The target was the alpha subunit of an archaeal ATP synthase, or possibly one domain of it. Its site comprised strands bearing aromatic, aliphatic and charged side chains, together with neighbouring loops.

Target sequence: MSAEIFKVAGPVVVATGMDAQMYDVVYVGKEELMGEVIQIEGEKSYIQVYEDTTGVKPGEPVKKHRTTTIRRTRSGPTRLDL

The starting antibody Fv: VH: QVQLQESGPGLVKPSETLSLTCTVSGFSVSKAPWHWVRQAPGKGLEWLGVIDPSGSTSYNTPFTSRLTISVDTSKNQFSLKLSSVTAADTAVYYCARLELRTLDHWGQGTLVTVSS VL: EIVLTQSPDFQSVTPKEKVTITCRASQSVVYLLHWYQQKPDQSPKLLIKHALYPASGIPSRFSGSGSGTDFTLTINSLEAEDAATYYCQQSDSSPWTFGQGTKLEIK

Here is the predicted structure of the unmutated complex.
Amino acid sequence: MSAEIFKVAGPVVVATGMDAQMYDVVYVGKEELMGEVIQIEGEKSYIQVYEDTTGVKPGEPVKKHRTTTIRRTRSGPTRLDL
Amino acid sequence: QVQLQESGPGLVKPSETLSLTCTVSGFSVSKAPWHWVRQAPGKGLEWLGVIDPSGSTSYNTPFTSRLTISVDTSKNQFSLKLSSVTAADTAVYYCARLELRTLDHWGQGTLVTVSS
Amino acid sequence: EIVLTQSPDFQSVTPKEKVTITCRASQSVVYLLHWYQQKPDQSPKLLIKHALYPASGIPSRFSGSGSGTDFTLTINSLEAEDAATYYCQQSDSSPWTFGQGTKLEIK
């Protein structure tokens, strides 16, 4: 359940160990900077941080605030894996 | 340069289905979530719903049984269908792009009047 | 559902004056509160994002502040072109909601 920062690339933080969905709001680092998941690639979540990421380092924690901004409608052709 | 343009009939009869299309240019409809917002004459803004690139949708509570939002990637469009309309559905309808939890680009809006 | 309550509903103001508009959320939205400007017969325009940050191209006289439940939009030297209706909007939780709006008119 705990996720951590794998890489910091400017305003984008890459996290691993996070069970995230696209557009989840998250807090990155010890300062708990707010950001949003903009891409998921295997075990990596790419988070665009709303604030300046100066001082955020790999290995610092990541914590989810929300799971998604968008929920699936009722069932039909869409799979329900929740 | 992202542009959004709503289109569809300006007049819809009660009990029928309101159908609108938003045409997106300068940006791929598959690369962002898309919203519909409406505004009854002289009233405030009302959020209707959103569709994301995966096809997942979320609708405002009063509309869950009547509203469908869909995407046509081949035409770079997304659309709204609102069934069983009444005079209360008379409004200007806006489409908008979601960027980092904000609605950063809006269409011009189109007035839909529900009248016999 | 998160209710956003703006104050005042209406304000008639003199150019060059400082204007403040408040938005109160019924529960915390942290910083996921945004401000839009709507001039007569136009679509809304994003003004302030994430409570604090002017959108691209927004004049420096516009600023936002607050977090959690209490937010303020400030216009530091009102210009005639700022006559519009201003809406706050939260994107923290579905359904996304707008405040009722604050109409500014020029005296």

Binder residues are marked HC (heavy chain) or LC (light chain) and numbered sequentially along each chain; unmarked residues belong to the target. Every structure and binding effect described here was computed, not measured.

Round 1 combined HC Pro53Glu, LC Val30Gly and LC Tyr53Met. The proline had rested against Tyr23 and the valine against Met34, while the tyrosine grazed Tyr50 and Glu51. The mutant was predicted to bind far less avidly than the starting design. No reliable pose emerged; lost nonpolar contact was a plausible cause, but no single edit could be blamed.

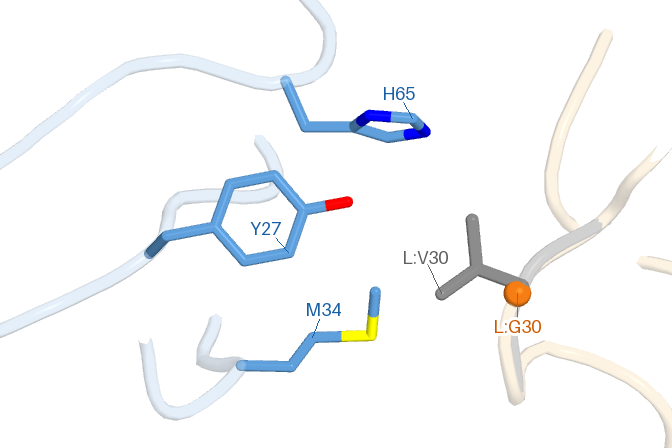
LC Val30Gly overlaid on the earlier pose near Tyr27, Met34 and His65, with the old side chain gray, the new orange and target residues blue. Throughout, dashed lines are the polar contacts of just the one model drawn; the text counts only contacts that most of the models share.

Round 2 tested HC Arg101Met in CDR-H3. The arginine had hydrogen-bonded to the Tyr23 backbone, touched Val25 and Thr69, and bonded to Glu36 through its own backbone. The computed verdict was greatly reduced binding. The complex could not be placed with confidence, perhaps because methionine lacks arginine's side-chain hydrogen-bond donors.

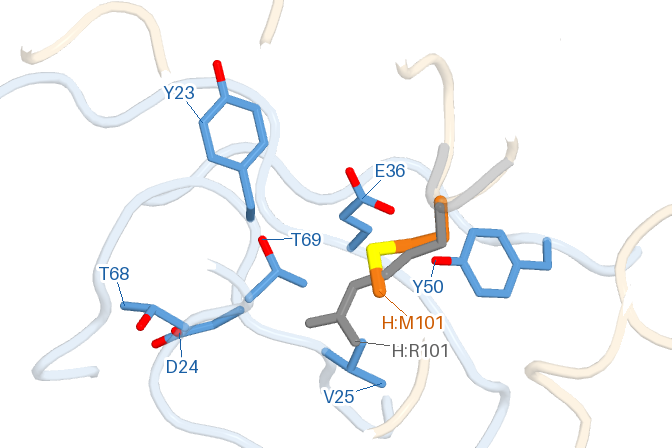
HC Arg101Met overlaid on the earlier pose near Tyr23, Val25, Glu36 and Thr69.

Round 3 introduced LC Tyr31Leu in CDR-L1, where the tyrosine had only brushed Met34. For this binder, the edit was predicted to help binding greatly, and it was carried forward. The leucine settled against Met34, LC Val30 reached His65, and the LC Ser28 backbone bonded to Arg66, although HC Ser58 left Ile70. A compact aliphatic group probably fitted the methionine better than a large phenol ring.

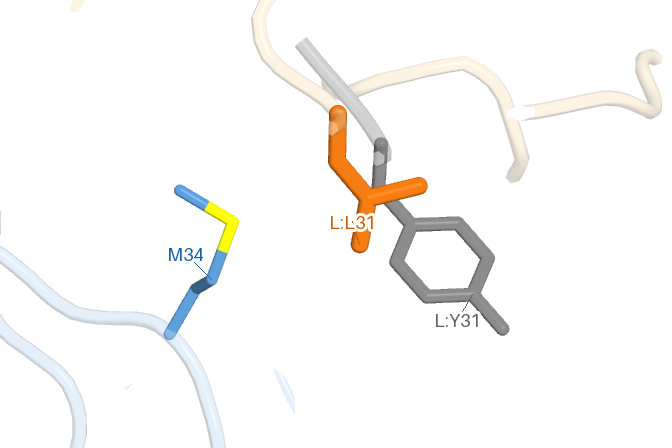
LC Tyr31Leu beside Met34.

Round 4 paired HC Ser58Asn in CDR-H2 with LC Tyr53Lys in CDR-L2. The serine had lightly touched Arg79 and Leu80, and the tyrosine Tyr50 and Glu51. The mutant was expected to bind more avidly and became the best design so far. The asparagine lay against Leu80 and hydrogen-bonded to its backbone; the lysine found no lasting partner, and the LC Ser28 bond disappeared. The contacts pointed to the asparagine, though this round could not separate the edits.

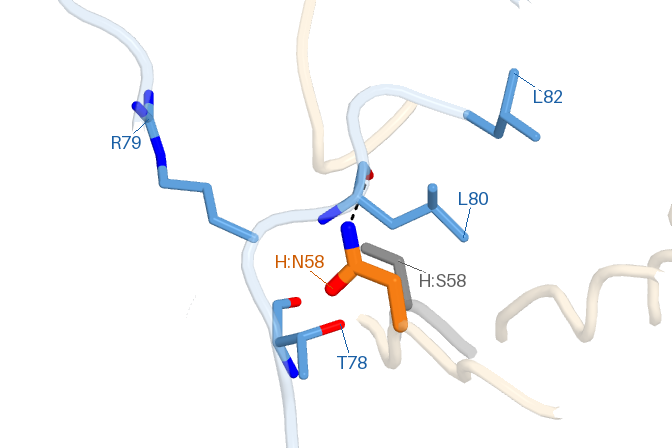
HC Ser58Asn beside Thr78, Arg79, Leu80 and Leu82.

Round 5 made HC Lys31Ser at a CDR-H1 position without stable target contact. The predicted verdict was essentially unchanged binding, and the edit was not retained. Serine made no stable contact either, which probably explained the indifference.

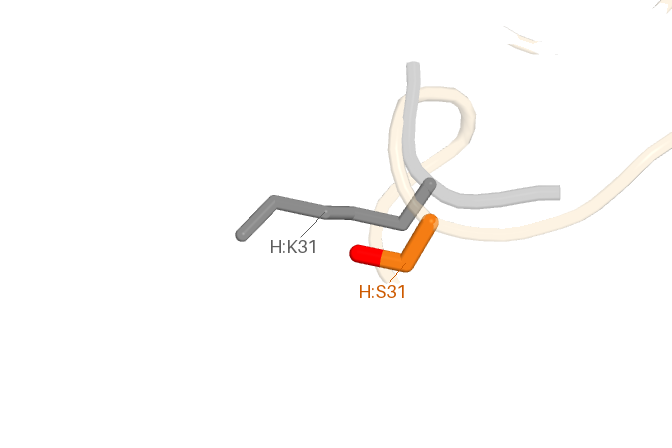
HC Lys31Ser, with no target residue close enough to draw.

Round 6 joined the reversion LC Leu31Tyr to LC Leu32Phe. The first leucine by then touched Glu51, and the second Val25, Met34 and Tyr50. The pair was predicted to hinder binding severely. No dependable pose was found, possibly because two aromatic rings crowded a surface that had accommodated leucines.

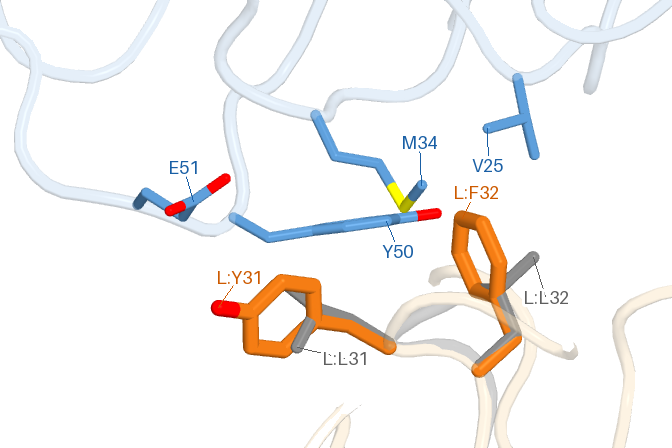
LC Leu31Tyr and LC Leu32Phe overlaid on the earlier pose near Val25, Met34, Tyr50 and Glu51.

Round 7 tested HC Asp52Phe in CDR-H2, where the aspartate had adjoined Leu80. The mutant was expected to bind less avidly than the best design so far. The ring met Tyr23 and Ile70 in a shifted pose, while HC Pro33 and HC Val50 lost Leu82 and HC Asn58 lost its packing against Leu80. The new contacts apparently did not repay the loosened hold on the target's C-terminal tail.

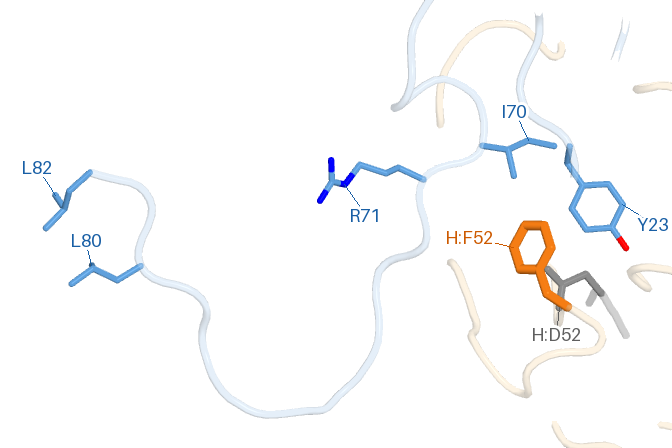
HC Asp52Phe among Tyr23, Ile70, Leu80 and Leu82.

Round 8 made the reversion HC Asn58Ser, replacing the residue bonded to the Leu80 backbone. The computed verdict was reduced binding. Serine held no steady contact, the binder moved, and HC Pro33 and HC Leu98 parted from Leu82. This isolated the value of the asparagine, whose longer reach probably helped to secure the tail.

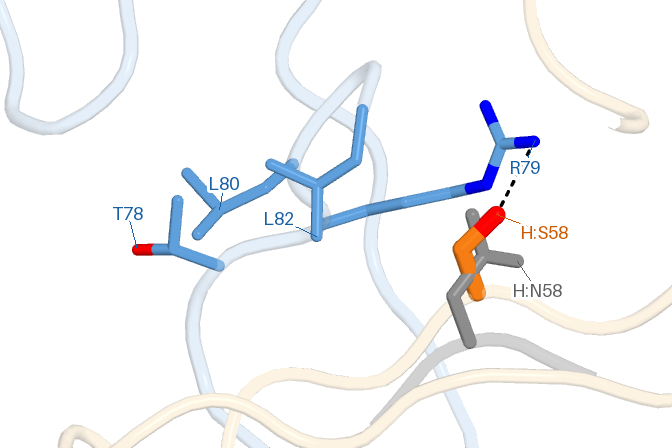
HC Asn58Ser beside Thr78, Arg79, Leu80 and Leu82.

Round 9 introduced HC Leu100Ser in CDR-H3, where the leucine had leaned on Gln48. For this binder, the edit was predicted to hinder binding greatly. No trustworthy pose resulted; a small polar side chain presumably could not cover the strand surface as leucine had.

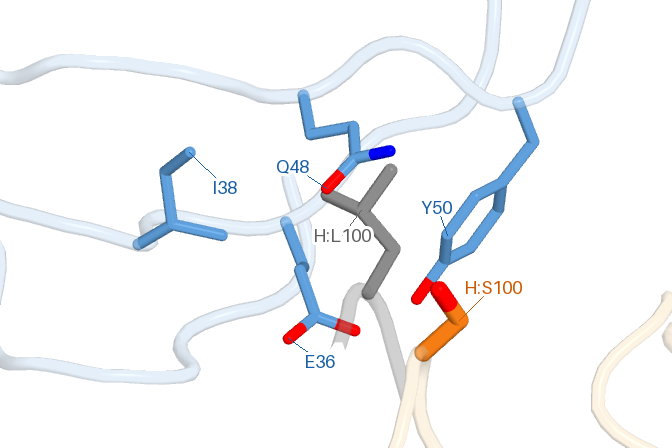
HC Leu100Ser near Glu36, Ile38, Gln48 and Tyr50.

Round 10 combined HC Pro33Met, HC Ser56Trp and HC Arg101Val. The proline had contacted Tyr23 and Leu82, the serine had skimmed Leu80, and the arginine had engaged Tyr23, Val25, Glu36 and Leu82. The mutant was predicted to bind far less avidly, and its placement was uncertain. Losing the arginine may have sufficed, as in round 2, but the other edits could also have contributed.

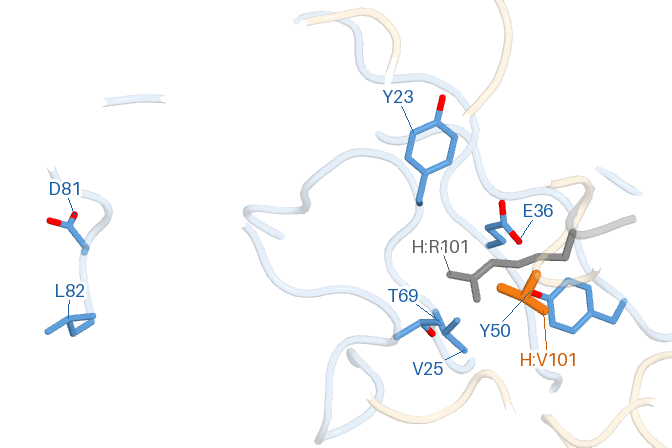
HC Arg101Val near Tyr23, Val25, Glu36 and Leu82.

Round 11 paired HC Asp52Asn with LC Ser94Lys in CDR-L3. The aspartate had rested on Leu80, and the serine had grazed Leu80 and Asp81. The modelled verdict was sharply reduced binding. In an altered pose, the new asparagine only brushed Asp81 and Leu82, while the lysine touched Leu82 and bonded to its backbone. HC Val50, HC Asn58 and LC Trp96 lost their packing on the tail, suggesting that one new bond could not offset the rearrangement.

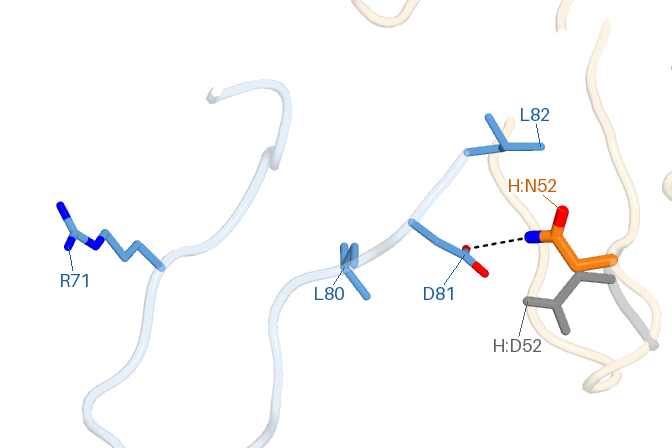
HC Asp52Asn near Arg71, Leu80, Asp81 and Leu82.

Round 12 applied LC Leu31Tyr and LC Trp96Met to residues touching Glu51 and Leu82, respectively. Together they were predicted to hinder binding severely. The pose changed, the tyrosine scarcely reached Met34, the methionine had no steady partner, and LC Val30 lost His65. The pair probably undid the gain of round 3 while removing a broad support for Leu82.

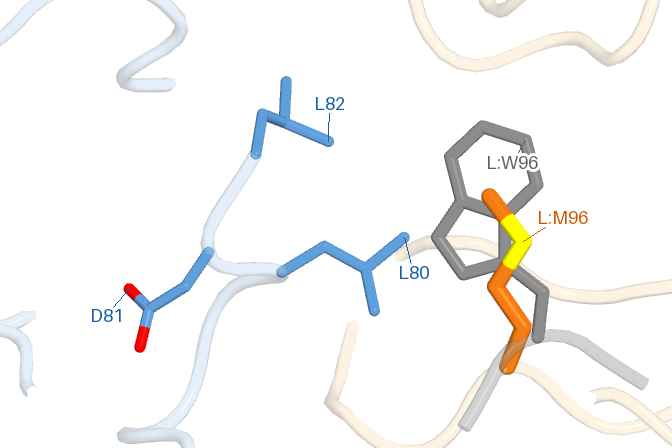
LC Trp96Met beside Leu80, Asp81 and Leu82.

Round 13 combined HC Arg101Ser, LC Val30Thr and LC His50Asn. The arginine had bonded to Tyr23 and Glu36, the valine had touched Met34 and His65, and the histidine had lain against Tyr50. The mutant was expected to bind much less avidly. It yielded no reliable pose, consistent with a need for the arginine, although the three effects were inseparable.

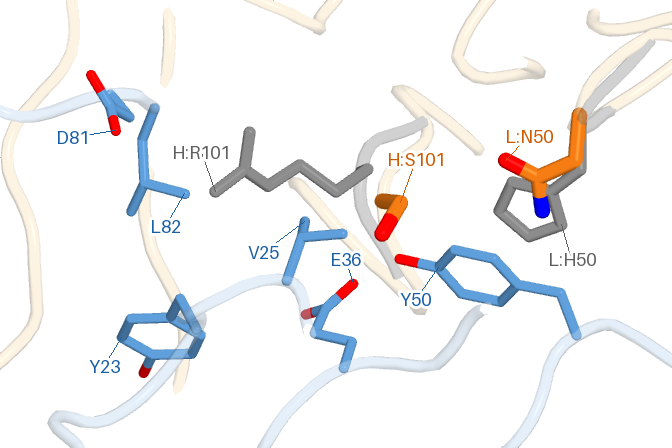
HC Arg101Ser and LC His50Asn overlaid on the earlier pose near Tyr23, Val25, Glu36 and Tyr50.

Round 14 made LC Leu31Ile, LC His50Trp and LC Trp96Met, at positions contacting Glu51, Tyr50 and Leu82, respectively. The predicted verdict was reduced binding. Isoleucine touched Met34, Tyr50 and Glu51, and the new tryptophan kept Tyr50, but methionine merely grazed Thr69. As the pose moved, HC Val50 and HC Asp52 exchanged the tail for Ile70, and HC Asn58 bonded to the Thr69 backbone. As in round 7, leaving the tail seemed a poor trade.

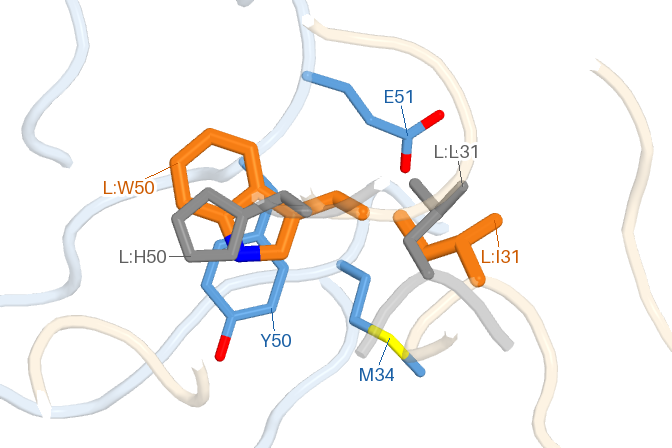
LC Leu31Ile and LC His50Trp beside Met34, Tyr50 and Glu51.

Round 15 paired HC Asp52His with LC Asp92Gln. The former aspartate had touched Leu80; the latter, in CDR-L3, had hydrogen-bonded to His65 and held Arg66 by a salt bridge and a backbone bond. These edits were predicted to hinder binding greatly. No pose could be trusted, and although neutral glutamine cannot form the salt bridge, the histidine may have shared responsibility.

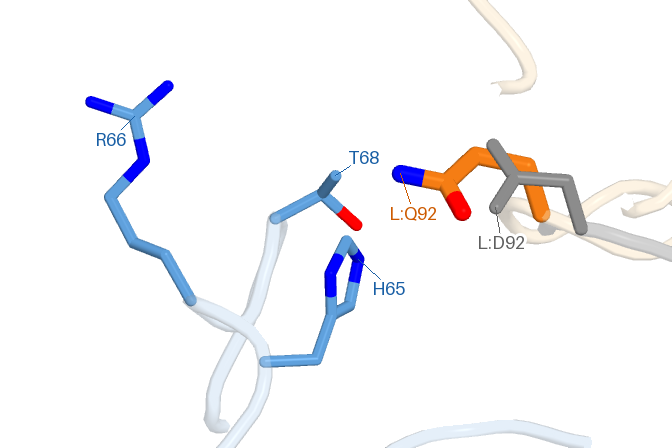
LC Asp92Gln near His65, Arg66 and Thr68.

Round 16 combined HC Val50Leu, HC Pro53Glu and LC His50Pro, whose original residues had met Leu82, Tyr23 and Tyr50, respectively. The mutant was expected to bind far less avidly. The glutamate hydrogen-bonded to Tyr23 and the new proline retained Tyr50, but the leucine lay on Ile70 in a displaced pose. HC Pro33, HC Asp52 and HC Asn58 all lost packing against the tail, which probably outweighed the added bond.

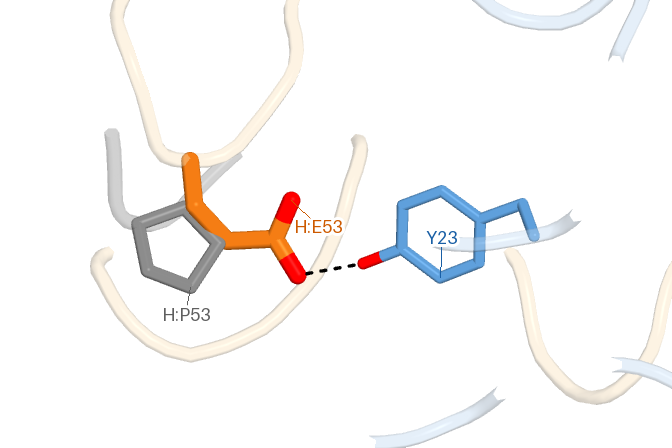
HC Pro53Glu beside Tyr23.

Round 17 introduced HC Ser56Asn in CDR-H2 with HC Leu98Phe and HC Glu99His in CDR-H3. The serine had skimmed Leu80, the leucine had touched Leu82, and the glutamate had lacked a stable partner. The computed verdict was improved binding, and all three edits were kept. The asparagine reached Thr78 and the phenylalanine spanned Tyr23, Glu36 and Leu82, while the histidine remained unengaged. HC Leu100 gained Glu36, and LC Val30 lost His65. The ring may have linked strands and tail, but no edit was tested alone.

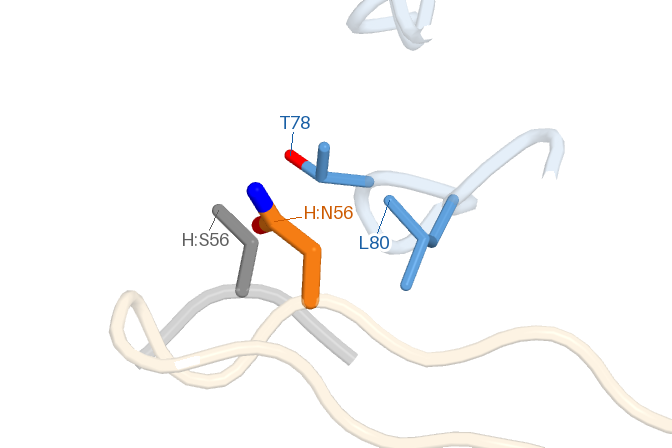
HC Ser56Asn beside Thr78 and Leu80.

The round 17 design was the best overall and was predicted to bind far better than the start. It carried HC Ser56Asn, HC Ser58Asn, HC Leu98Phe, HC Glu99His, LC Tyr31Leu and LC Tyr53Lys.

Its sequence: VH: QVQLQESGPGLVKPSETLSLTCTVSGFSVSKAPWHWVRQAPGKGLEWLGVIDPSGNTNYNTPFTSRLTISVDTSKNQFSLKLSSVTAADTAVYYCARFHLRTLDHWGQGTLVTVSS VL: EIVLTQSPDFQSVTPKEKVTITCRASQSVVLLLHWYQQKPDQSPKLLIKHALKPASGIPSRFSGSGSGTDFTLTINSLEAEDAATYYCQQSDSSPWTFGQGTKLEIK

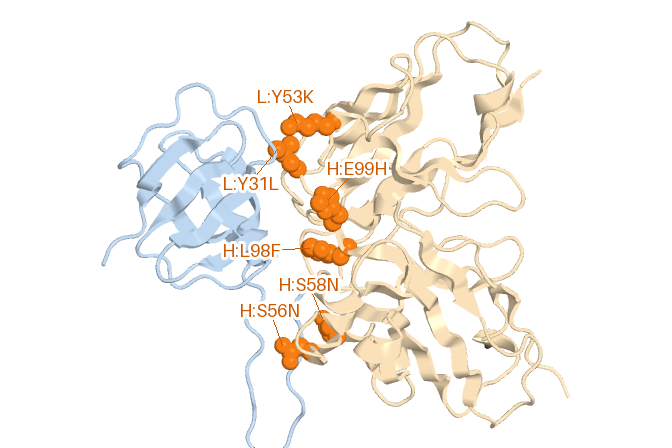
The final complex, with the target pale blue, the binder pale orange and side chains differing from the start as orange spheres.

Overall, the predictions favored a binder that covered the strands while holding the tail at Leu80 and Leu82. On the strands, single edits supported arginine at HC 101, beside Val25 and Glu36, and leucine at HC 100, against Gln48. Around Met34, Tyr50 and Glu51, leucine was preferred to tyrosine at LC 31, flanked by aliphatic LC Val30 and LC Leu32. At the tail, an amide at HC 58 was favored for reaching the Leu80 backbone.

Support for the remaining positions came from contacts and combined edits. It pointed to an acid at LC 92 facing His65 and Arg66, HC Pro53 against Tyr23, LC His50 against Tyr50, and a nonpolar cradle for Leu82 formed by compact HC Pro33 and HC Val50 with aromatic HC Phe98 and LC Trp96. The predictions disfavored replacing HC Arg101, a small polar residue at HC 100, a bulky ring in place of HC Asp52, paired aromatics at LC 31 and 32, and new contacts gained at the expense of the hold on the tail.